Designing a Nanobody Against ClpS

The target is ClpS from Bacteroidales, an adapter protein that delivers substrates to the ATP-dependent Clp protease.

Target sequence: MPTPKTKGGSALKEVIRISLDEPKMFHVILHNDDVTTMEFVVHLLTTVFRKSQPAAQEIMLTVHRKGCATVGTYTYDVAYTRKSKALNMAKNAGYPLKITMEEAN

The site considered here includes a loop running from N32 to T37 and two helical stretches, one carrying M38 to V42 and the other Q57 to K66. The binder is a 117-residue nanobody with three variable loops, CDR1, CDR2 and CDR3.

Starting binder sequence: EVQLVESGGGLVQTGGSLRLSCTASGSISRFSVMGWYRQVPGTQYELVAGIILGVTKKYEDSVKGRFTISRDNAKNTLYLQMNSLKPEDTGMYYCAGARTLSRKPSWGQGTQVTVSS

A model of the two together, with the target as the first chain:
């Protein structure tokens, strides 16, 4: 007869549940353009993405030097919400700022 | 288009000091990031010192404690005070500024700094 331990489903269910609950993570990526000011980008990074002032400045400089930068890596809902807020803030300020998401490896 | 013009370079002995100036044709406060770069012929440009949003100062390791960047908005001028100069500080020094995310910064024409032994 199979042992009740092959039905030790509480430990197996915990492993399966942890695996099923592991969230996919998404990079939020900010891209350069000729119109959006660096000052606006730092403001957006500190307010919407909750970056410290030094971290926001480094991200802004990376966008300037490299053409784009990862702002942060979040679960889908957080990434989408923050991207959407940032795009709306940029639209209201009259800036063509481009922000994208991509699945993290 | 805001133009940048450097001045204050020259020949100086090791241990000496120079103050570089970079004057803007328009309001210097419109630049969110400004900096001093240098180039020894045959090498890549090196950021020497930067000022971000008029307040945050950054320095290349080799110049920390010897060089000071500052900005005077009333005079439309960015400064680089260079103390304890060494022969390895010899090069062409450029002022640069950026306002937008664009990779098209405004550059000056450069000023030569030569440090003799």
């Amino acid at each position: 007869m199979p042992t009740p331990k092959t039905k030790g489903g509480s430990a197996l269910k915990e492993v399966i549940r942890i695996s099923l609950d592991e969230p996919k993570m998404f990079h939020v990526i900010l891209h350069n353009d000729d119109v959006t000011t660096m000052e606006f980008v730092v403001h957006l990074l500190t307010t919407v993405f909750r970056k410290s002032q030094p971290a926001a400045q480094e991200i802004m400089l990376t966008v300037h030097r490299k053409g784009c930068a990862t702002v942060g890596t979040y679960t889908y809902d957080v990434a989408y919400t923050r991207k959407s807020k940032a795009l709306n803030m940029a639209k209201n300020a009259g800036y063509p700022l481009k922000i994208t998401m991509e699945e993290a490896n | 288009e805001v133009q940048l013009v450097e001045s204050g370079g020259g020949l100086v002995q090791t241990g000496g000091s120079l103050r570089l100036s970079c004057t803007a044709s328009g309001s210097i406060s419109r630049f969110s990031v400004m900096g001093w770069y240098r180039q020894v012929p045959g090498t890549q440009y090196e950021l020497v010192a930067g000022i971000i949003l008029g307040v945050t100062k950054k320095y290349e390791d080799s110049v920390k404690g010897r060089f000071t960047i500052s900005r005077d908005n009333a005079k439309n001028t960015l400064y680089l005070q260079m103390n304890s100069l060494k022969p390895e500080d010899t090069g062409m020094y450029y002022c640069a500024g950026a306002r937008t995310l664009s990779r098209k910064p405004s550059w000056g024409q450069g000023t030569q700094v030569t440090v003799s032994s």

Residues are numbered sequentially along each chain, not by an antibody convention. All structures and outcomes below are computed predictions, not measurements. Each mutant is built on, and compared with, the best design so far, called the current lead. At first this is the starting binder, which has no reliably predicted position on the target.

(1) Carrying V33→S in CDR1, I52→K in CDR2 and R99→S in CDR3, the mutant is predicted to be a weaker binder than the current lead. Two hydrophobic side chains become polar and an arginine is shortened. Neither design docks convincingly, so no contacts explain the difference, and the changes are dropped.

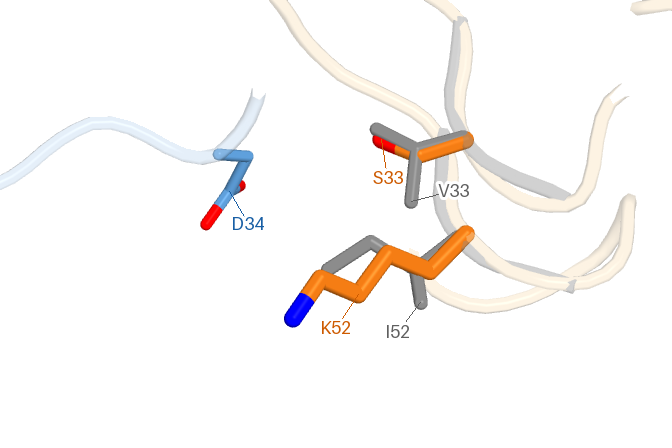
I52→K and V33→S near target D34, with the old binder laid onto the new pose; in the close-ups, old side chains are gray, new ones orange and target residues blue. Each close-up shows one of several predicted models, with close polar atoms joined by dashes; the text goes by what most predictions agree on, which may be fewer bonds.

(2) If L101→I were made in CDR3, predicted binding would improve. A well-defined complex now appears, in which I101 packs against target N32, D33, T36, M38, V41 and V63 and forms a backbone-to-backbone hydrogen bond with T36. Isoleucine is the same size as leucine but branches closer to the backbone, a shape that may better suit this recess between the target's loop and helices. The mutant becomes the current lead.

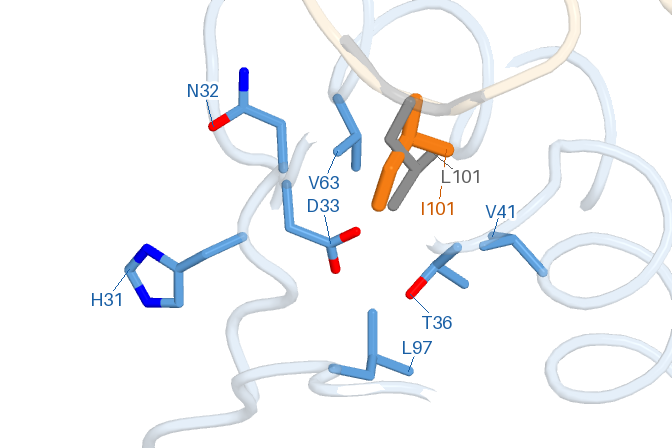
L101→I among target H31, N32, D33, T36, V41, V63 and L97.

(3) With S32→A in CDR1, predicted affinity declines steeply from the current lead. The binder's S32 rests against target M38, whereas the alanine mutant has no dependable placement. Only a hydroxyl is removed, and alanine should be compatible with a methionine neighbor, so the contact does not explain the loss. Serine stays.

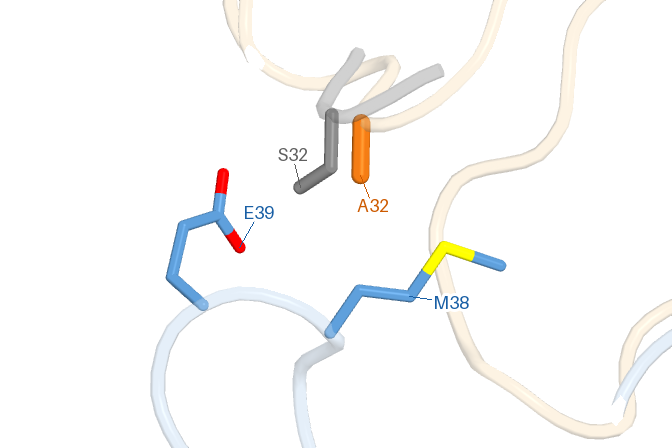
S32→A beside target M38 and E39.

(4) There is reason to expect that S32→K makes binding much weaker. The serine's contact with target M38 gives way to an uncertain docking. Although lysine could in principle pair with nearby target E39, its long, charged side chain may be hard to accommodate against the methionine. The lead is unchanged.

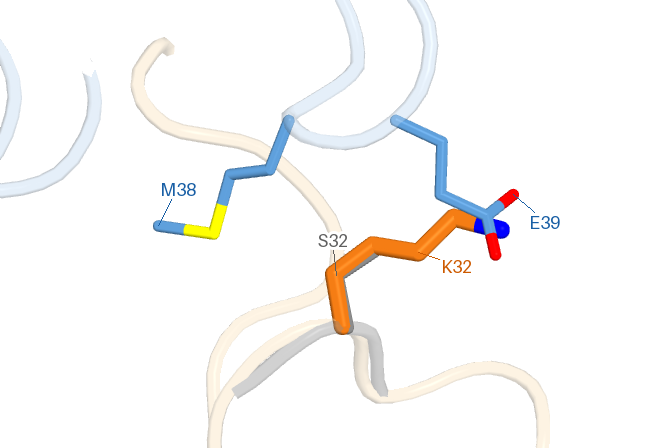
S32→K near target M38 and E39, with the mutant laid onto the earlier design's pose.

(5) Due to T56→V in CDR2, the modelled interaction is severely undermined. The binder's T56 forms a hydrogen bond with target Q57, and the mutant no longer settles in a clear position. Valine has almost the shape of threonine, with a methyl in place of the hydroxyl, so the comparison suggests that the hydrogen bond matters. Threonine is kept.

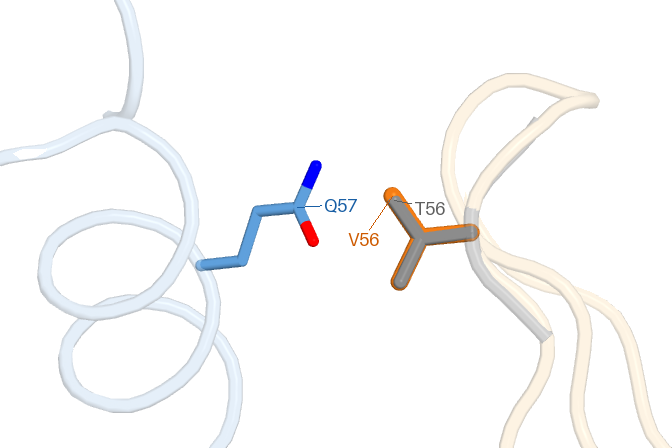
T56→V beside target Q57, with the mutant laid onto the earlier design's pose.

(6) Carrying S102→Y in CDR3, the mutant is probably a far weaker binder than the current lead. S102 is closely engaged: it pairs backbone to backbone with target D33, both packs against and hydrogen-bonds to D34, and makes a backbone hydrogen bond to H64. With tyrosine, no credible complex is found. The hydroxyl survives, but on a large ring that is unlikely to fit the same space, and the change is discarded.

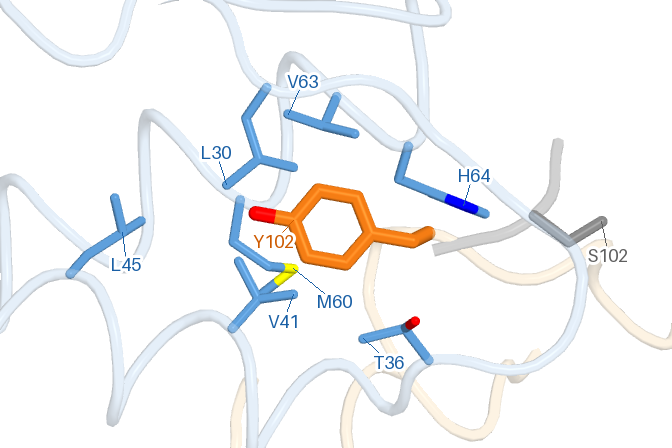
S102→Y with target L30, T36, V41, L45, M60, V63 and H64, the mutant laid onto the earlier design's pose.

(7) If I101→A were made, binding would be expected to suffer greatly. Isoleucine reaches from the target's loop to M38, V41 and V63, and the alanine mutant lacks a defined binding mode. A lone methyl group presumably leaves most of that hydrophobic recess empty. Isoleucine remains.

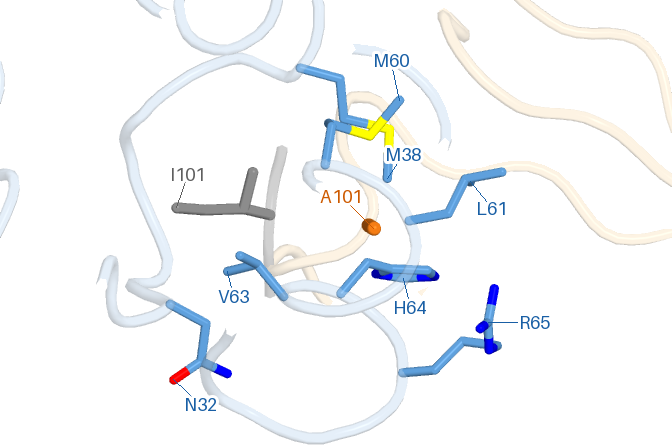
I101→A with target N32, M38, M60, L61, V63, H64 and R65, the mutant laid onto the earlier design's pose.

(8) For I101→V, computed affinity falls far below that of the current lead. Valine keeps isoleucine's branching and is only one carbon shorter, yet the placement on the target again becomes unreliable. Branching alone is evidently insufficient, and the full reach toward target V41 and V63 may be needed as well. The lead stands.

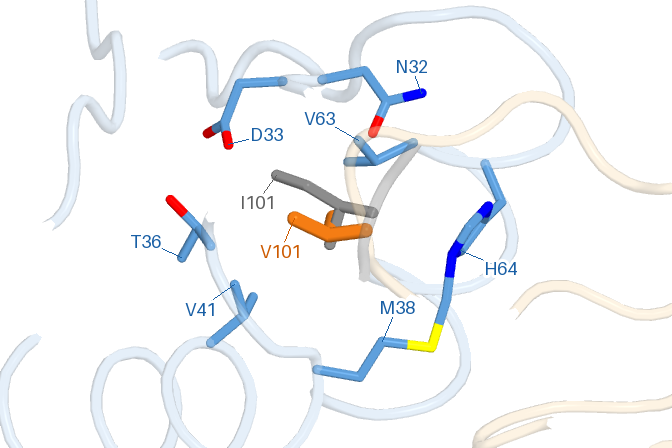
I101→V among target N32, D33, T36, M38, V41, V63 and H64.

(9) The change L53→F in CDR2 is expected to make binding stronger. Leucine lies against target E39, V42 and Q57; phenylalanine keeps these neighbors and also reaches M38. The broad ring probably covers more of the nonpolar surface here, and aromatic rings commonly pack well against methionine. This mutant becomes the current lead, in which the binder's S32 also hydrogen-bonds to target E39.

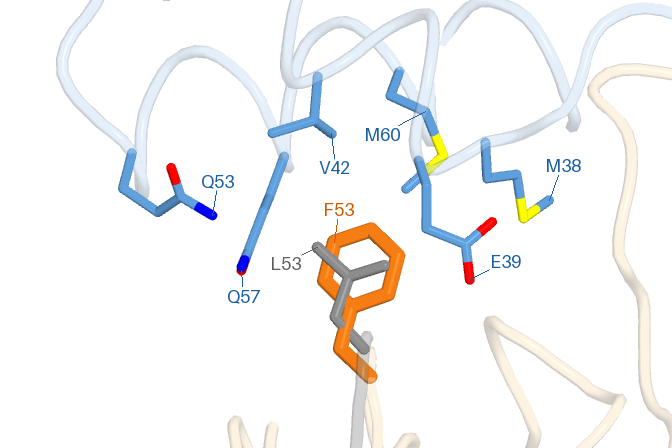
L53→F with target M38, E39, V42, Q53, Q57 and M60.

(10) With K58→V in CDR2 and A98→G in CDR3, the predicted interaction is greatly weakened. In the lead, K58 forms a salt bridge with target E58 and A98 touches target M38. The mutant, which cannot be placed with confidence, gives up both the charge and the methyl group. Either loss could be responsible, and neither change is kept.

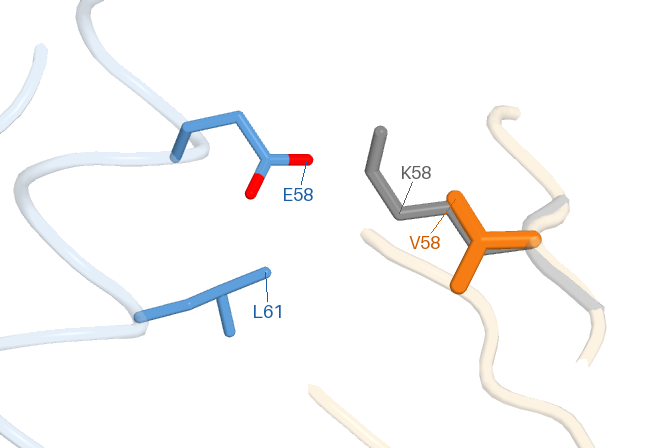
K58→V near target E58 and L61, with the mutant laid onto the earlier design's pose.

(11) Carrying S32→A and V33→L in CDR1, the mutant is predicted to bind far more weakly than the current lead. S32 contacts target M38 and hydrogen-bonds to E39, while V33 packs against target M38 and L61. The mutant has no convincing docking. Alanine cannot make that hydrogen bond and leucine needs more room, but their effects cannot be separated here. The pair is set aside.

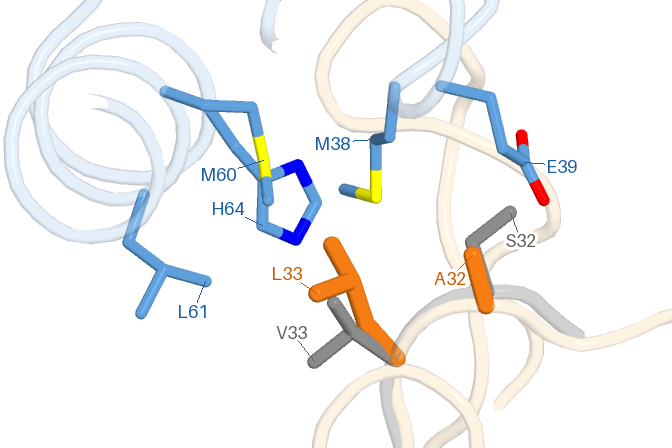
V33→L and S32→A with target M38, E39, M60, L61 and H64, the mutant laid onto the earlier design's pose.

(12) If S32→A, V33→L and K58→V were made together, predicted binding would be badly compromised. Besides altering the CDR1 contacts with target M38, E39 and L61, this mutant removes the lysine that pairs with target E58, and its position is again unresolved. Since the CDR1 pair already does poorly on this lead, little can be inferred about the lysine. All three changes are dropped.

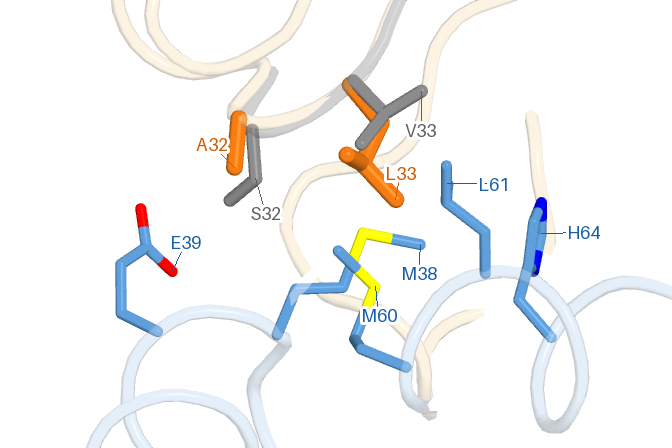
V33→L and S32→A near target M38, E39, M60, L61 and H64, with the mutant laid onto the earlier design's pose.

(13) With R30→S in CDR1 and I101→L in CDR3, modelled affinity declines from the current lead. Neither residue at binder position 30 makes a consistent target contact. L101 keeps the backbone hydrogen bond to target T36 and the packing with N32, T36, V41 and V63, but loses D33 and M38. Elsewhere, the binder's S32 loses its bond to target E39, and its P105 leaves target H64. Leucine thus seems to fit, though less well than isoleucine, and R30→S may share in the decline. The lead is retained.

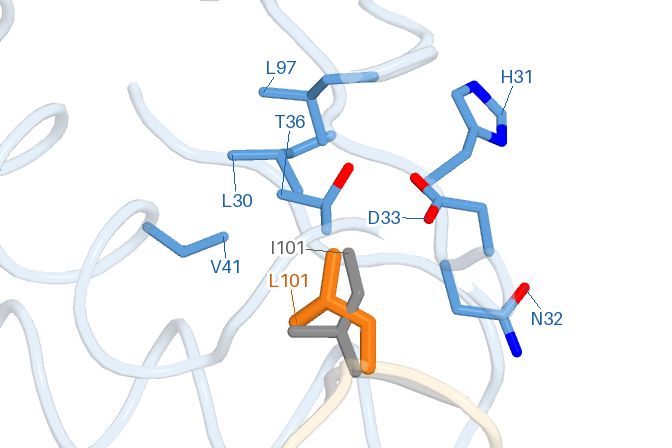
I101→L among target L30, H31, N32, D33, T36, V41 and L97.

(14) There is reason to expect that V55→G and K57→L in CDR2, together with P105→G in CDR3, make binding stronger. Binder positions 55 and 57 have no persistent target contact before or after. G105 gives up proline's packing against target H64, and the binder's V33 loses touch with target L61. These contacts do not explain the gain. The glycines may let the loops settle more comfortably, but no single change can be credited. All three pass into the new lead.

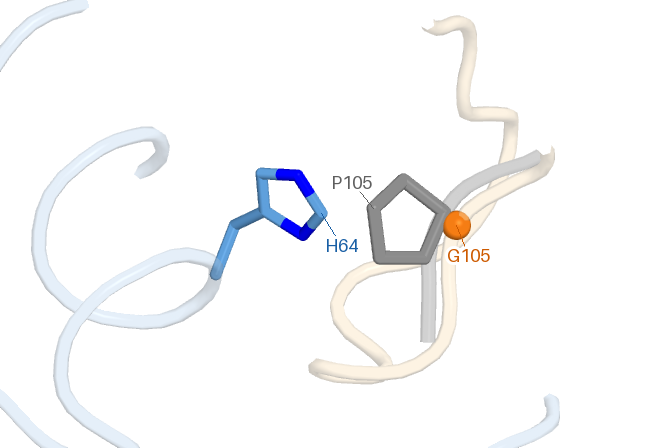
P105→G beside target H64.

(15) Due to R99→I, T100→S and S102→V in CDR3, the computed interaction is sharply undermined. In the lead, R99 pairs backbone to backbone with target M38, T100 lies along target D34, V35 and T36, and S102 bonds to target D33, D34 and H64. The mutant finds no reliable position. Removing the threonine's methyl and the serine's hydroxyl could cost packing and hydrogen bonding, while the new branched residues could distort the loop. The cause is not isolated, and none is kept.

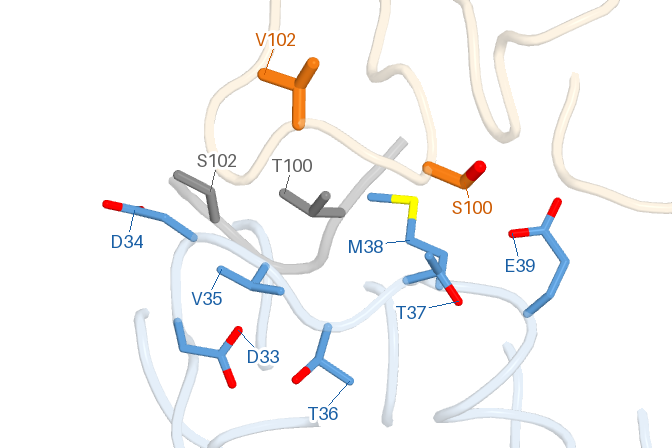
T100→S and S102→V along target D33 to E39, with the mutant laid onto the earlier design's pose.

(16) Carrying S32→A and V33→L, the mutant is probably a stronger binder than the current lead. A32 stays against target M38 but loses the hydrogen bond to E39. Where V33 now touches only M38, the longer L33 also reaches target L61. In CDR3, K104 gains packing and a salt bridge with target D34. The same pair fares very poorly in mutant 11, so its value depends on the changes introduced in mutant 14, which may leave room for leucine. Both changes join the current lead.

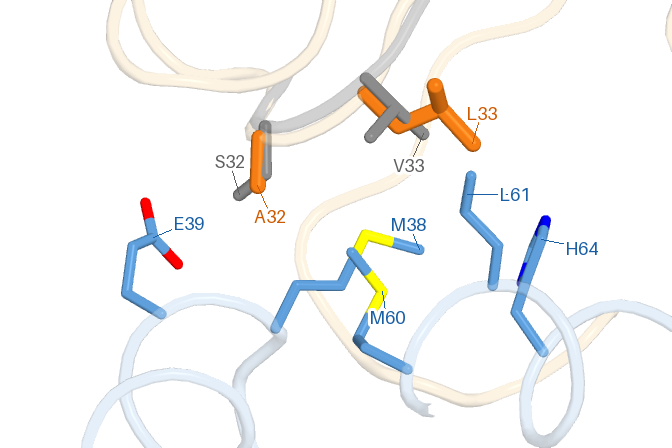
V33→L and S32→A with target M38, E39, M60, L61 and H64.

(17) If K58→V were made alone, predicted binding would be greatly impaired. The complex remains well defined, and valine still packs against target L61 as lysine does, but the salt bridge to target E58 is gone. With no other change involved, this is good evidence that the charge pair matters and that hydrophobic contact cannot replace it. Lysine stays.

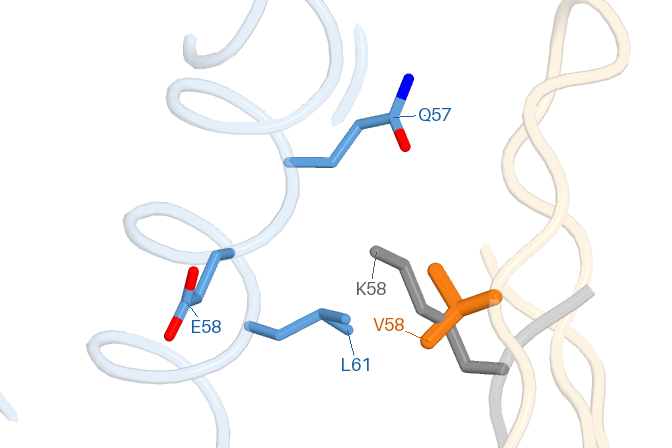
K58→V beside target Q57, E58 and L61.

(18) For S102→D, predicted affinity drops far below that of the current lead. Serine's hydrogen bonds with target D33, D34 and H64 give way to an uncertain placement. Aspartate brings a negative charge beside two target aspartates, making repulsion a likely cause. Together with the tyrosine mutant, this suggests that the position needs a small, neutral side chain, and serine is kept.

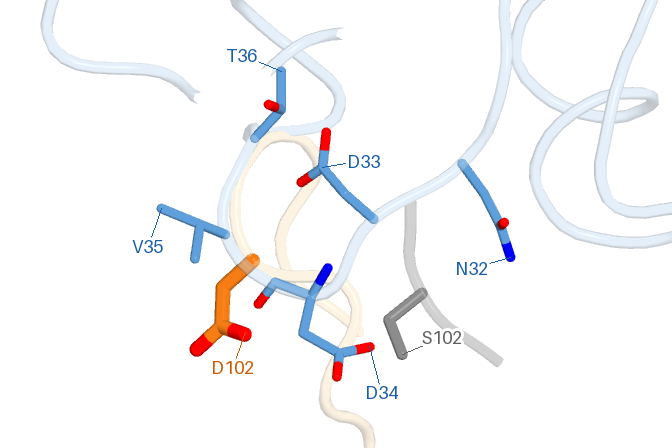
S102→D near target N32 to T36, with the mutant laid onto the earlier design's pose.

(19) The change F53→H is expected to make binding much weaker. Phenylalanine covers target M38, E39 and V42, whereas histidine only grazes E39, and the binder's T56 also loses its hydrogen bond to target Q57. A smaller, more polar ring apparently cannot hold this patch, which both leucine and phenylalanine pack against. The change is discarded.

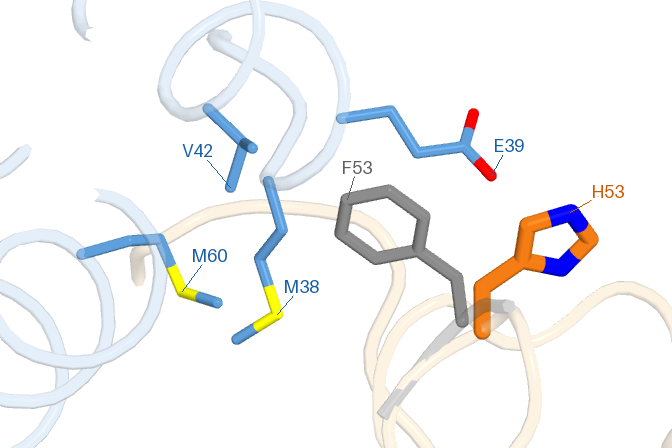
F53→H with target M38, E39, V42 and M60.

The best design overall is mutant 16, which carries S32→A, V33→L, L53→F, V55→G, K57→L, L101→I and P105→G. It has a confidently modelled interface and is predicted to bind far better than the starting nanobody.

Final binder sequence: EVQLVESGGGLVQTGGSLRLSCTASGSISRFALMGWYRQVPGTQYELVAGIIFGGTLKYEDSVKGRFTISRDNAKNTLYLQMNSLKPEDTGMYYCAGARTISRKGSWGQGTQVTVSS

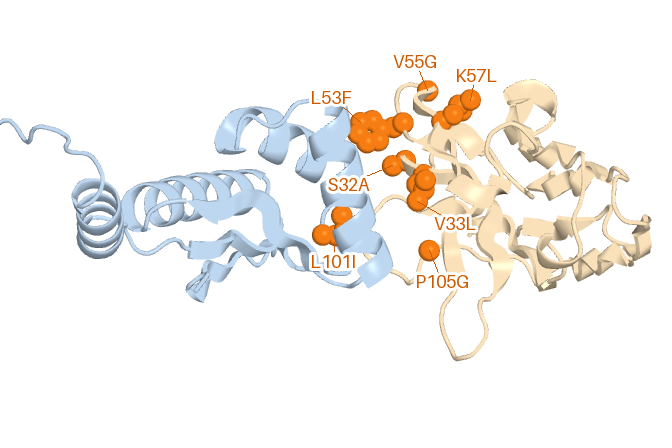
The whole final complex, with the target pale blue, the binder pale orange and the side chains that differ from the start as orange spheres.

Against ClpS, the predictions favor a CDR3 that lies along the target's loop and inserts a hydrophobic side chain toward target M38, V41 and V63. Isoleucine serves best at this position, 101, with leucine apparently second and valine and alanine too small. Beside it, position 102 favors a small, neutral hydrogen-bonding residue, serine, over a bulky or acidic one. The binder's R99, T100, R103 and K104 support this stretch through target M38, the D34 to T36 segment, the R65 backbone and D34, respectively, although none is tested alone.

On the helices, the predictions favor hydrophobic cover: phenylalanine at binder position 53 over target M38 and V42, and L33 and I52 against target L61. Polar partners complete the interface, notably a hydroxyl at binder position 56 for target Q57 and a positive charge at 58 for target E58, with framework Y37 also hydrogen-bonding to target H64. Valine at 56 or 58, histidine at 53 and lysine at 32 are all disfavored. The A32 and L33 pair is favored only in the presence of G55, L57 and G105, so it should be judged afresh whenever the surrounding loops change.